Reshaping an antibody interface against a Prochlorothrix hollandica protein

The starting design is an antibody Fv whose heavy and light variable domains sit against loops of a low-complexity protein from Prochlorothrix hollandica.

Target sequence: MKLSLSLAFALIPWIWATPALGDPSPALLHQYQAIQQLQDTGACAACDLSGTDLQGFHLIGSDLRYANLQGTNLADANLEGADLTGANLTGAILDRATLSNALLNEAILDSASLVEVQMYHAEVKNTSFQDVNLQQAQVYGTEIFVGGD

Starting design: VH: EVQLQESGPSLVKPSQTLSLTCSVTGDSVTSDYWSWIRKFPGNKLEYMGYISKYGQAYYHPSLKSRISITRDTSKNQYYLQLNSVTTEDTATYYCASIRGPVWGAGTTVTVSS VL: DIVLTQSPATLSVTPGDSVSLSCRASQSITRNLHWYQQKSHESPRLLIKYASRLVSGIPSRFSGSGSGTDFTLSINSVETEDFGMYFCQQTYNNNFTFGGGTKLEIK

The predicted pose of the binder on its target:
């Protein structure tokens, strides 16, 4: 019952456009379920969302604490006020996203792309920004570590 | 300088569809997130839903079966449609921006036979 | 859903008094709590966003504090124009809700 609703909700078969491969892997099923949970509830703490496509998602105030967001496409996403405490955003694409007022304490943004991000008044205590691309980023009120210390 | 103005009927009969328009001036309907909020007699506020700048709508779960929020970018307007109304839908309806709130003046809708 | 409980329901004061209004959330909402004022026959007006950030154009006698579950709106030296309804709103988890409101009225 719950599983059948999840499969129909995406408008695409539960199998990732390759129906001849038999049962989908447990990792793909888990990520599909995580995306559905995130869309339905706004909460996916500790979820594995790595490598998924969340471009343009409405994630205002979302609970993403300790989520695995490695390599995730978050371009154009609205993450205003989102709780990303301890999240792993290594290599994520956040171009043109909004992270204003987000909680990024203990998050890892190493190698992330933050081109044209709006990130006003974010909390960044113990946040890692190694090798980030901040071209044209708007960061008023956010204490990002400045390179060249 | 952004202004929002609600328009629509002040009286709707039970079981009919309530349809409201929000006209947006001073900004594009595609540049922000636009919401509908209502205030019941007794001063209770309910967030009904919003439409994103990409045209996708989110609805409060209690209304999801009978609400629709849409927009027309050429007229710079967005709309509320609430089906199967009852007297419990009598309220003042507001349109509002979601991020840097600008509110319309509100329009009072009475549901009565 | 996240329930916001505002107290007191009514607060009767004399102009010049300083007051505090409470909003308590049923779960942590971090600092995703906003305060609105609504006077008779007017639309709501945003006063404070993200618990403590005063909105441009709002008098400095208004301030907000709190994080997690307990939030306070403070008005230092109430003026006659401040009487009306005060609502808190939360924007955590995309399912936005309002508190029941506090009526600030003249004693």
């Amino acid at each position: 019952m719950k599983l059948s609703l999840s499969l129909a909700f995406a408008l695409i078969p539960w199998i990732w456009a390759t129906p001849a491969l038999g049962d989908p892997s447990p990792a793909l099923l888990h990520q599909y379920q995580a995306i559905q949970q995130l869309q339905d509830t706004g909460a996916c703490a500790a979820c594995d969302l790595s490598g998924t496509d969340l471009q343009g998602f409405h994630l205002i105030g979302s609970d993403l604490r300790y989520a695995n967001l490695q390599g995730t496409n978050l371009a154009d996403a609205n993450l205003e006020g989102a709780d990303l405490t301890g999240a792993n955003l290594t290599g994520a694409i956040l171009d043109r996203a909004t992270l204003s007022n987000a909680l990024l304490n203990e998050a890892i943004l190493d190698s992330a792309s933050l081109v044209e991000v709006q990130m006003y008044h974010a909390e960044v205590k113990n946040t890692s920004f190694q090798d980030v691309n901040l071209q044209q980023a708007q960061v008023y009120g956010t204490e990002i570590f400045v390179g060249g210390d | 300088e952004v202004q929002l103005q609600e328009s629509g009927p002040s009286l709707v009969k039970p079981s009919q569809t309530l349809s409201l328009t929000c006209s947006v001036t001073g900004d594009s309907v595609t540049s922000d997130y636009w919401s509908w909020i209502r205030k019941f007699p007794g001063n209770k506020l309910e967030y009904m839903g919003y439409i994103s700048k990409y045209g996708q709508a989110y609805y409060h779960p209690s209304l999801k079966s009978r609400i629709s929020i849409t927009r027309d970018t050429s007229k710079n307007q967005y709309y509320l449609q609430l089906n199967s109304v009852t007297t419990e839908d009598t309220a003042t309806y507001y349109c509002a921006s979601i991020r840097g709130p600008v509110w319309g003046a509100g329009t009072t809708v009475t549901v009565s036979s | 859903d996240i329930v916001l409980t505002q107290s007191p329901a009514t607060l009767s004061v004399t102009p010049g008094d300083s007051v505090s209004l409470s909003c308590r959330a049923s779960q942590s909402i971090t600092r995703n709590l906003h305060w609105y004022q609504q006077k008779s026959h007017e639309s709501p007006r945003l006063l404070i966003k993200y618990a403590s950030r005063l909105v441009s154009g709002i008098p400095s006698r208004f301030s907000g504090s709190g994080s997690g579950t307990d939030f306070t709106l403070s008005i230092n030296s109430v003026e006659t124009e401040d009487f009306g309804m005060y609502f808190c709103q939360q924007t955590y988890n995309n399912n936005f809700t309002f508190g029941g409101g506090t009526k600030l009225e003249i004693k």

Every structure and binding outcome here is computed, not measured. Binder residues carry H: for the heavy chain or L: for the light chain and are numbered sequentially along each; target residues have no prefix, so H58 is a target histidine.

The heavy chain gathers around H58 and N78 and reaches E80. The light chain spreads from I60 and G61, past the acidic D63 and D83, to N101, H121 and E123. Each trial makes replacements in the best design so far, called the parent sequence, and is compared with it.

Trial 1 is H:R99I/L:Y92L. H:R99 in CDR-H3 forms a salt bridge with E80, and L:Y92 in CDR-L3 rests against D63 and D83. Does the variant match, exceed or fall short of the parent sequence's binding?

Prediction: It falls far short, and no reliable pose emerges. Putting hydrophobic side chains beside acidic residues is a plausible cause, though either replacement could be responsible.

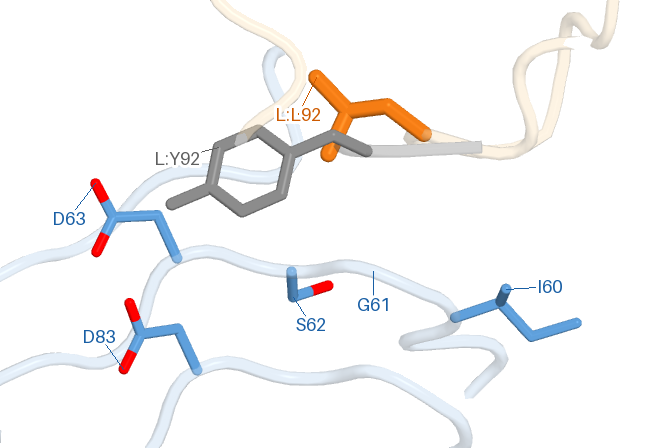
L:Y92L near target G61, D63 and D83, with the old side chain gray, the new one orange and target residues blue. In every panel, a dashed line is a polar contact in that particular model; the text goes by what most predictions agree on, which may be fewer bonds.

Trial 2 is L:N32D/L:T91L. L:N32 in CDR-L1 lies against G81 and hydrogen-bonds to its backbone, while L:T91 in CDR-L3 grazes I60 and G61. What does the pair do to the strength of the complex?

Prediction: It weakens it greatly, leaving the binder's placement uncertain. Aspartate lacks asparagine's hydrogen-bond donor and leucine may crowd its neighbours, but the two effects cannot be separated.

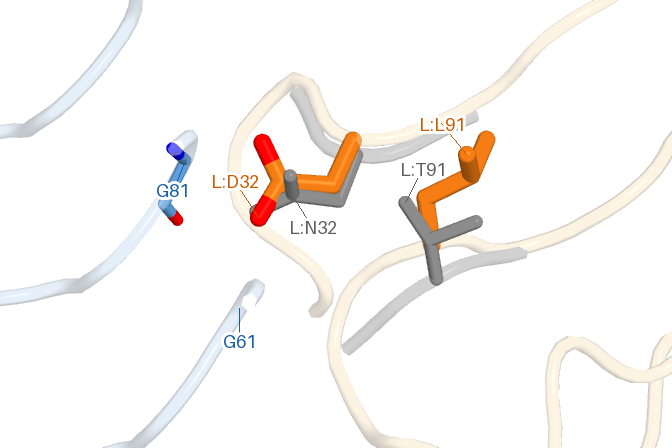
L:N32D/L:T91L laid onto the earlier design's pose, beside target G61 and G81.

Trial 3 is L:Y50H. This CDR-L2 tyrosine hydrogen-bonds to E80 and leans on E80 and N101. Would swapping the parent sequence for this variant improve our binder?

Prediction: No, it is a large setback, with no dependable pose. The shorter histidine probably cannot reach E80 as the tyrosine hydroxyl does.

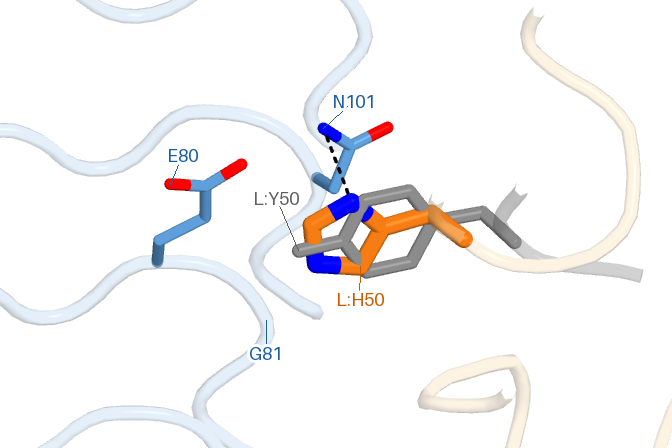
L:Y50H with target E80, G81 and N101.

Trial 4 is L:Y92R/L:N93F, both in CDR-L3. L:Y92 lies against D63 and D83, and L:N93 makes a backbone-to-backbone hydrogen bond with G61. Is binding better afterward, or not?

Prediction: Better, yes, and this variant becomes the parent sequence. L:R92 forms salt bridges with D63 and D83, despite the like charge of R65 nearby. L:F93 keeps the backbone bond and settles against G42, A43 and D63, while L:R31 gains packing with N101 and L103. Both charge pairing and the ring's broader surface may contribute.

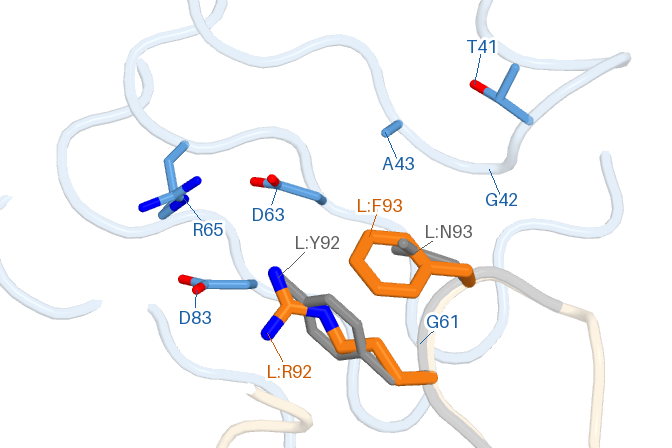
L:Y92R/L:N93F among target G42, A43, G61, D63, R65 and D83.

Trial 5 is H:I98N/L:Y50W. H:I98 in CDR-H3 only brushes I60; L:Y50 hydrogen-bonds to E80 and covers E80, G81 and N101. How do these replacements alter the interaction?

Prediction: It is greatly diminished. L:W50 covers the same residues but loses the hydrogen bond, H:N98 skims E80, and L:R31 loses its packing with L103. The missing hydroxyl is a likely cause, as in trial 3, though the heavy-chain replacement may share the blame.

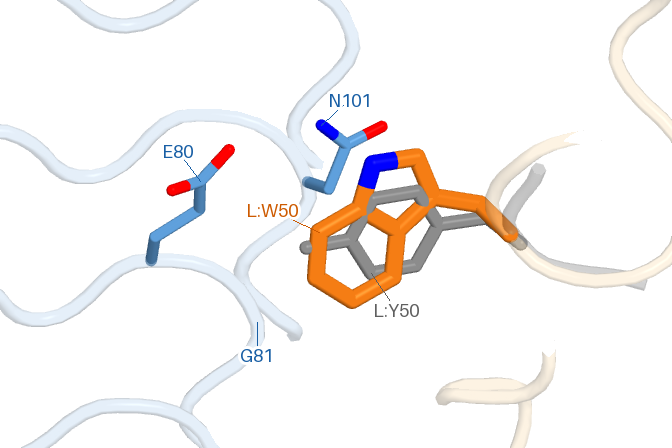
L:Y50W with target E80, G81 and N101.

Trial 6 is H:Y33Q. In the parent sequence, this CDR-H1 tyrosine rests against N78. Does the replacement reduce affinity for the target?

Prediction: No, it raises it, and H:Y33Q joins the parent sequence. Glutamine hydrogen-bonds to N78, and H:Y58 now meets target H58. A flexible amide seems to suit the polar asparagine better than a bulky ring does.

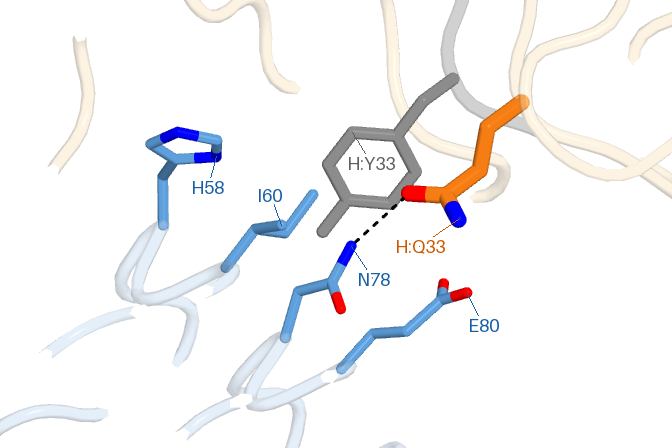
H:Y33Q near target H58, I60, N78 and E80.

Trial 7 is L:R53M. This CDR-L2 arginine hydrogen-bonds to N101 and lies along H121. Does the variant retain, exceed or fall short of the parent sequence's binding?

Prediction: It roughly retains it, and the parent sequence stands. Methionine keeps the H121 contact without the hydrogen bond, suggesting that neither that bond nor the charge adds much.

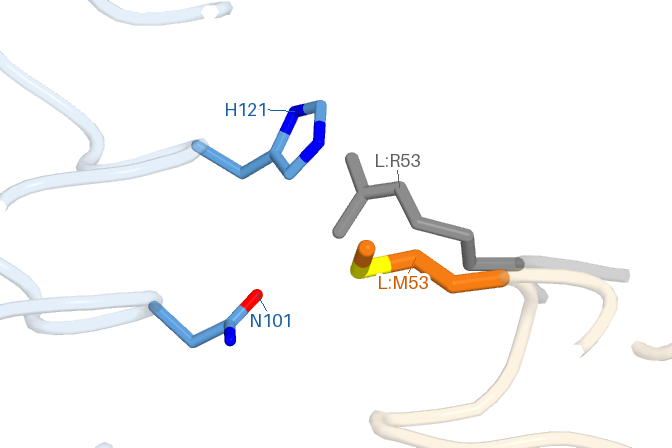
L:R53M beside target N101 and H121.

Trial 8 is L:N32Y, replacing the asparagine that hydrogen-bonds to the G81 backbone. What happens to the strength of the complex?

Prediction: It drops sharply, and the binder cannot be placed with confidence. A large ring probably does not fit so near the target backbone. Together with trial 2, this suggests a need for a small, neutral hydrogen-bond donor.

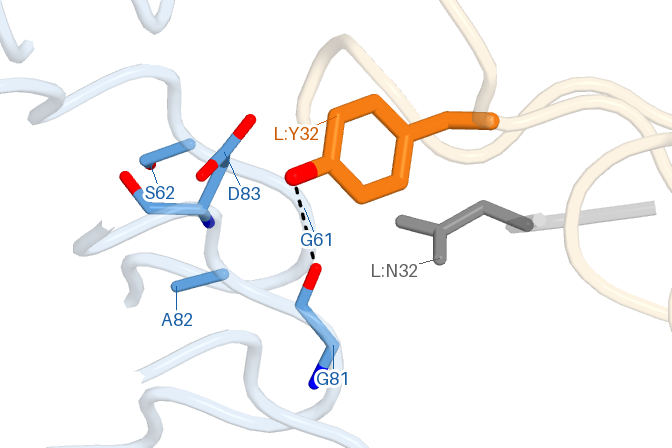
L:N32Y near target G61, S62, G81 and D83.

Trial 9 is H:Y58H. The binder's tyrosine, in CDR-H2, sits against the target histidine that happens to share its number, H58. Would this variant improve on the parent sequence?

Prediction: No, it is a lateral change and is not kept. The new histidine touches the same residue, so a smaller ring appears sufficient.

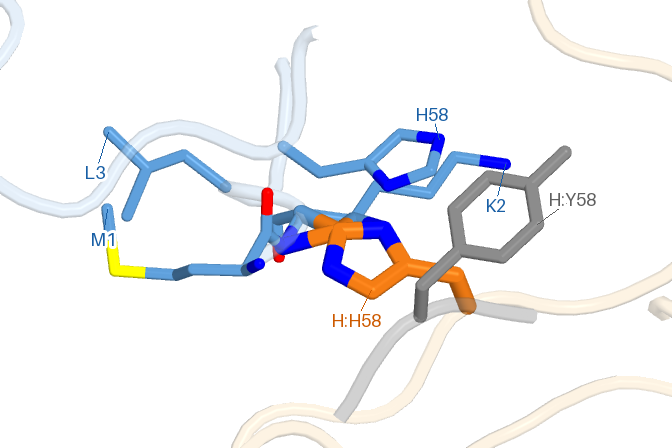
H:Y58H with target M1, K2, L3 and H58.

Trial 10 is L:T30S/L:Y50S. L:T30 in CDR-L1 contacts L103, while L:Y50 hydrogen-bonds to E80 and rests on G81 and N101. Is binding better with serines here, or not?

Prediction: Not better; it is far worse. L:S30 hardly reaches L103, and L:S50 keeps only the N101 contact. A new salt bridge from L:K49 to E80 does not compensate. Losing the tyrosine is again a likely cause, although looser packing at L103 may add to it.

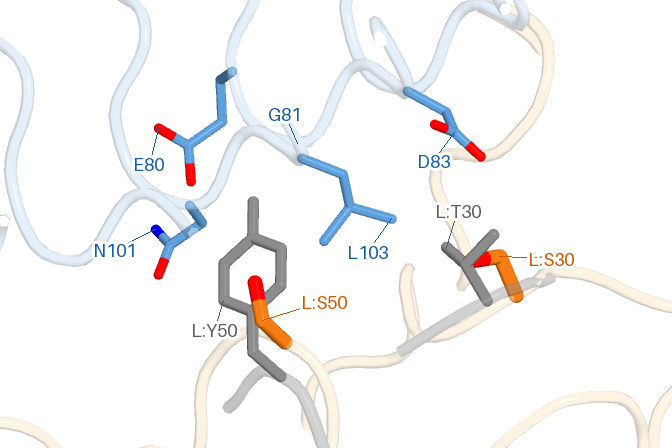
L:T30S/L:Y50S with target E80, G81, N101 and L103.

Trial 11 is L:F96W. This CDR-L3 phenylalanine nestles against H58 and I60. How does a larger ring alter the interaction?

Prediction: It leaves it essentially unaltered, so phenylalanine stays. Tryptophan meets the same residues, and L:R53 gains a hydrogen bond to H121. There seems to be room for extra bulk but little reward for it.

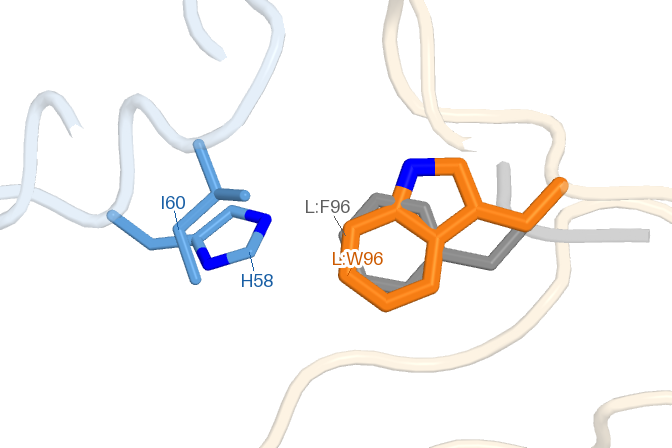
L:F96W beside target H58 and I60.

Trial 12 is L:R92T. The arginine pairs with D63 and D83 while sitting close to the positive R65. Does replacing it reduce affinity?

Prediction: Yes, it reduces it. Threonine loses the salt bridges and only grazes I60 and G61. Neighbouring L:F93 loses contact with A43 and D63, and its backbone bond shifts from G61 to I60. Arginine's attraction to the aspartates apparently outweighs any repulsion from R65, and may also hold the loop in place.

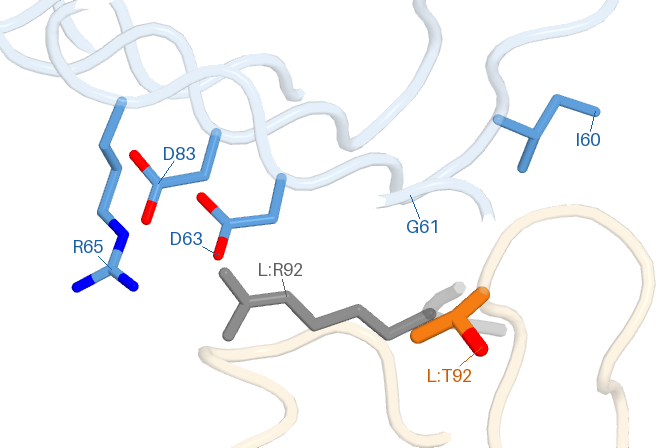
L:R92T among target I60, G61, D63, R65 and D83.

Trial 13 is H:Y50E/H:Y58V, both in CDR-H2. H:Y50 hydrogen-bonds to target H58 and presses against it and I60; H:Y58 also touches that histidine. Does the variant's binding equal, exceed or trail that of the parent sequence?

Prediction: It about equals it, and the pair is not carried forward. Both new residues contact H58, with H:E50 preserving the hydrogen bond. H:Q33 gains a bond to H58 and H:Y54 meets G56, while L:R53 loses its bond to N101. This patch seems to accept quite different partners.

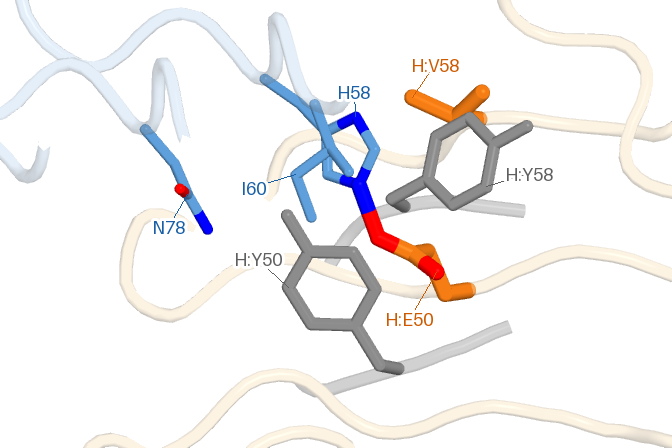
H:Y50E/H:Y58V near target H58, I60 and N78.

Trial 14 is L:R92K/L:F93L. L:R92 bridges to D63 and D83, and L:F93 lies over G42, A43 and D63 with its backbone bonded to G61. What do these replacements do to the strength of the complex?

Prediction: They weaken it severely, and no trustworthy pose remains. Charge and hydrophobicity are conserved, so shape probably matters: arginine's broad guanidinium group, phenylalanine's flat ring, or both.

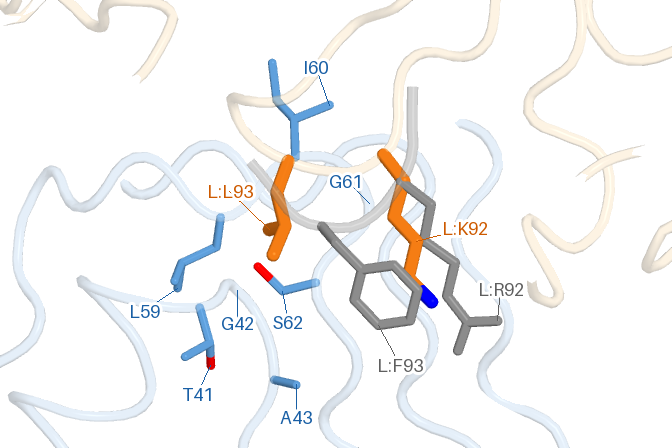
L:R92K/L:F93L laid onto the earlier design's pose, near target G42, A43, I60 and G61.

Trial 15 is H:I98T, at the CDR-H3 isoleucine that makes only glancing contact with I60. Would this swap give us a better binder?

Prediction: No, it is a sideways move and is not kept. Threonine has no consistent target contact, so this side chain probably contributes little. H:Q33 gains packing and a hydrogen bond with H58, and H:Y54 touches G56, without evident benefit.

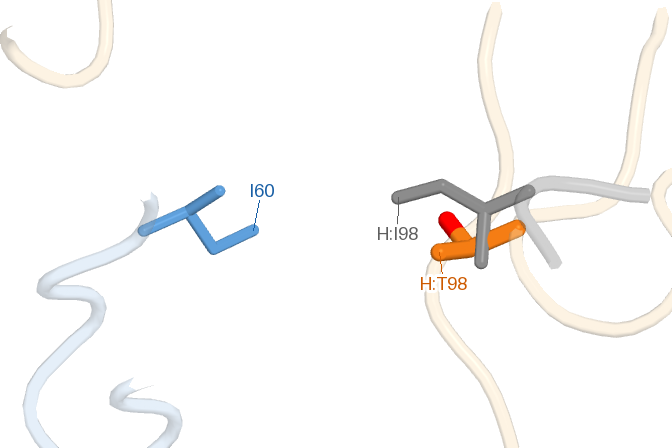
H:I98T beside target I60.

The best design overall is the one from trial 6, carrying H:Y33Q/L:Y92R/L:N93F. It is predicted to bind far better than the start, with moderate confidence in its modelled interface.

Final design: VH: EVQLQESGPSLVKPSQTLSLTCSVTGDSVTSDQWSWIRKFPGNKLEYMGYISKYGQAYYHPSLKSRISITRDTSKNQYYLQLNSVTTEDTATYYCASIRGPVWGAGTTVTVSS VL: DIVLTQSPATLSVTPGDSVSLSCRASQSITRNLHWYQQKSHESPRLLIKYASRLVSGIPSRFSGSGSGTDFTLSINSVETEDFGMYFCQQTRFNNFTFGGGTKLEIK

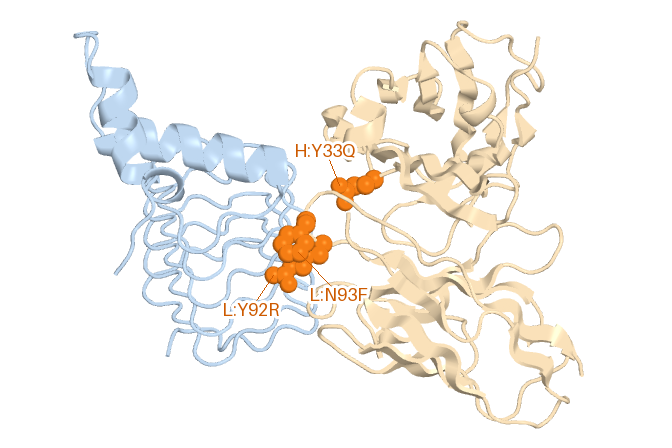
The whole final complex, with the target pale blue, the binder pale orange and the side chains of H:Y33Q/L:Y92R/L:N93F as orange spheres.

What, then, does this target want? The predictions favor a light chain with arginine at L:92 facing D63 and D83, tyrosine at L:50 reaching E80, and a compact asparagine at L:32 against the G81 backbone. They also favor phenylalanine at L:93 over G42 and A43, although its contribution is never isolated. On the heavy chain, they prefer glutamine to tyrosine at H:33, beside N78. H:R99, which ends up hydrogen-bonded to Q118, is prudent to keep, though it is only replaced as part of a pair.

The replacements tried at H:50, H:58, L:53 and L:96 change predicted binding little, as does threonine at H:98. The predictions argue against adding bulk at L:32, giving up the tyrosine at L:50, removing the charge at L:92, or assuming that chemically similar residues can stand in for L:R92 and L:F93 together.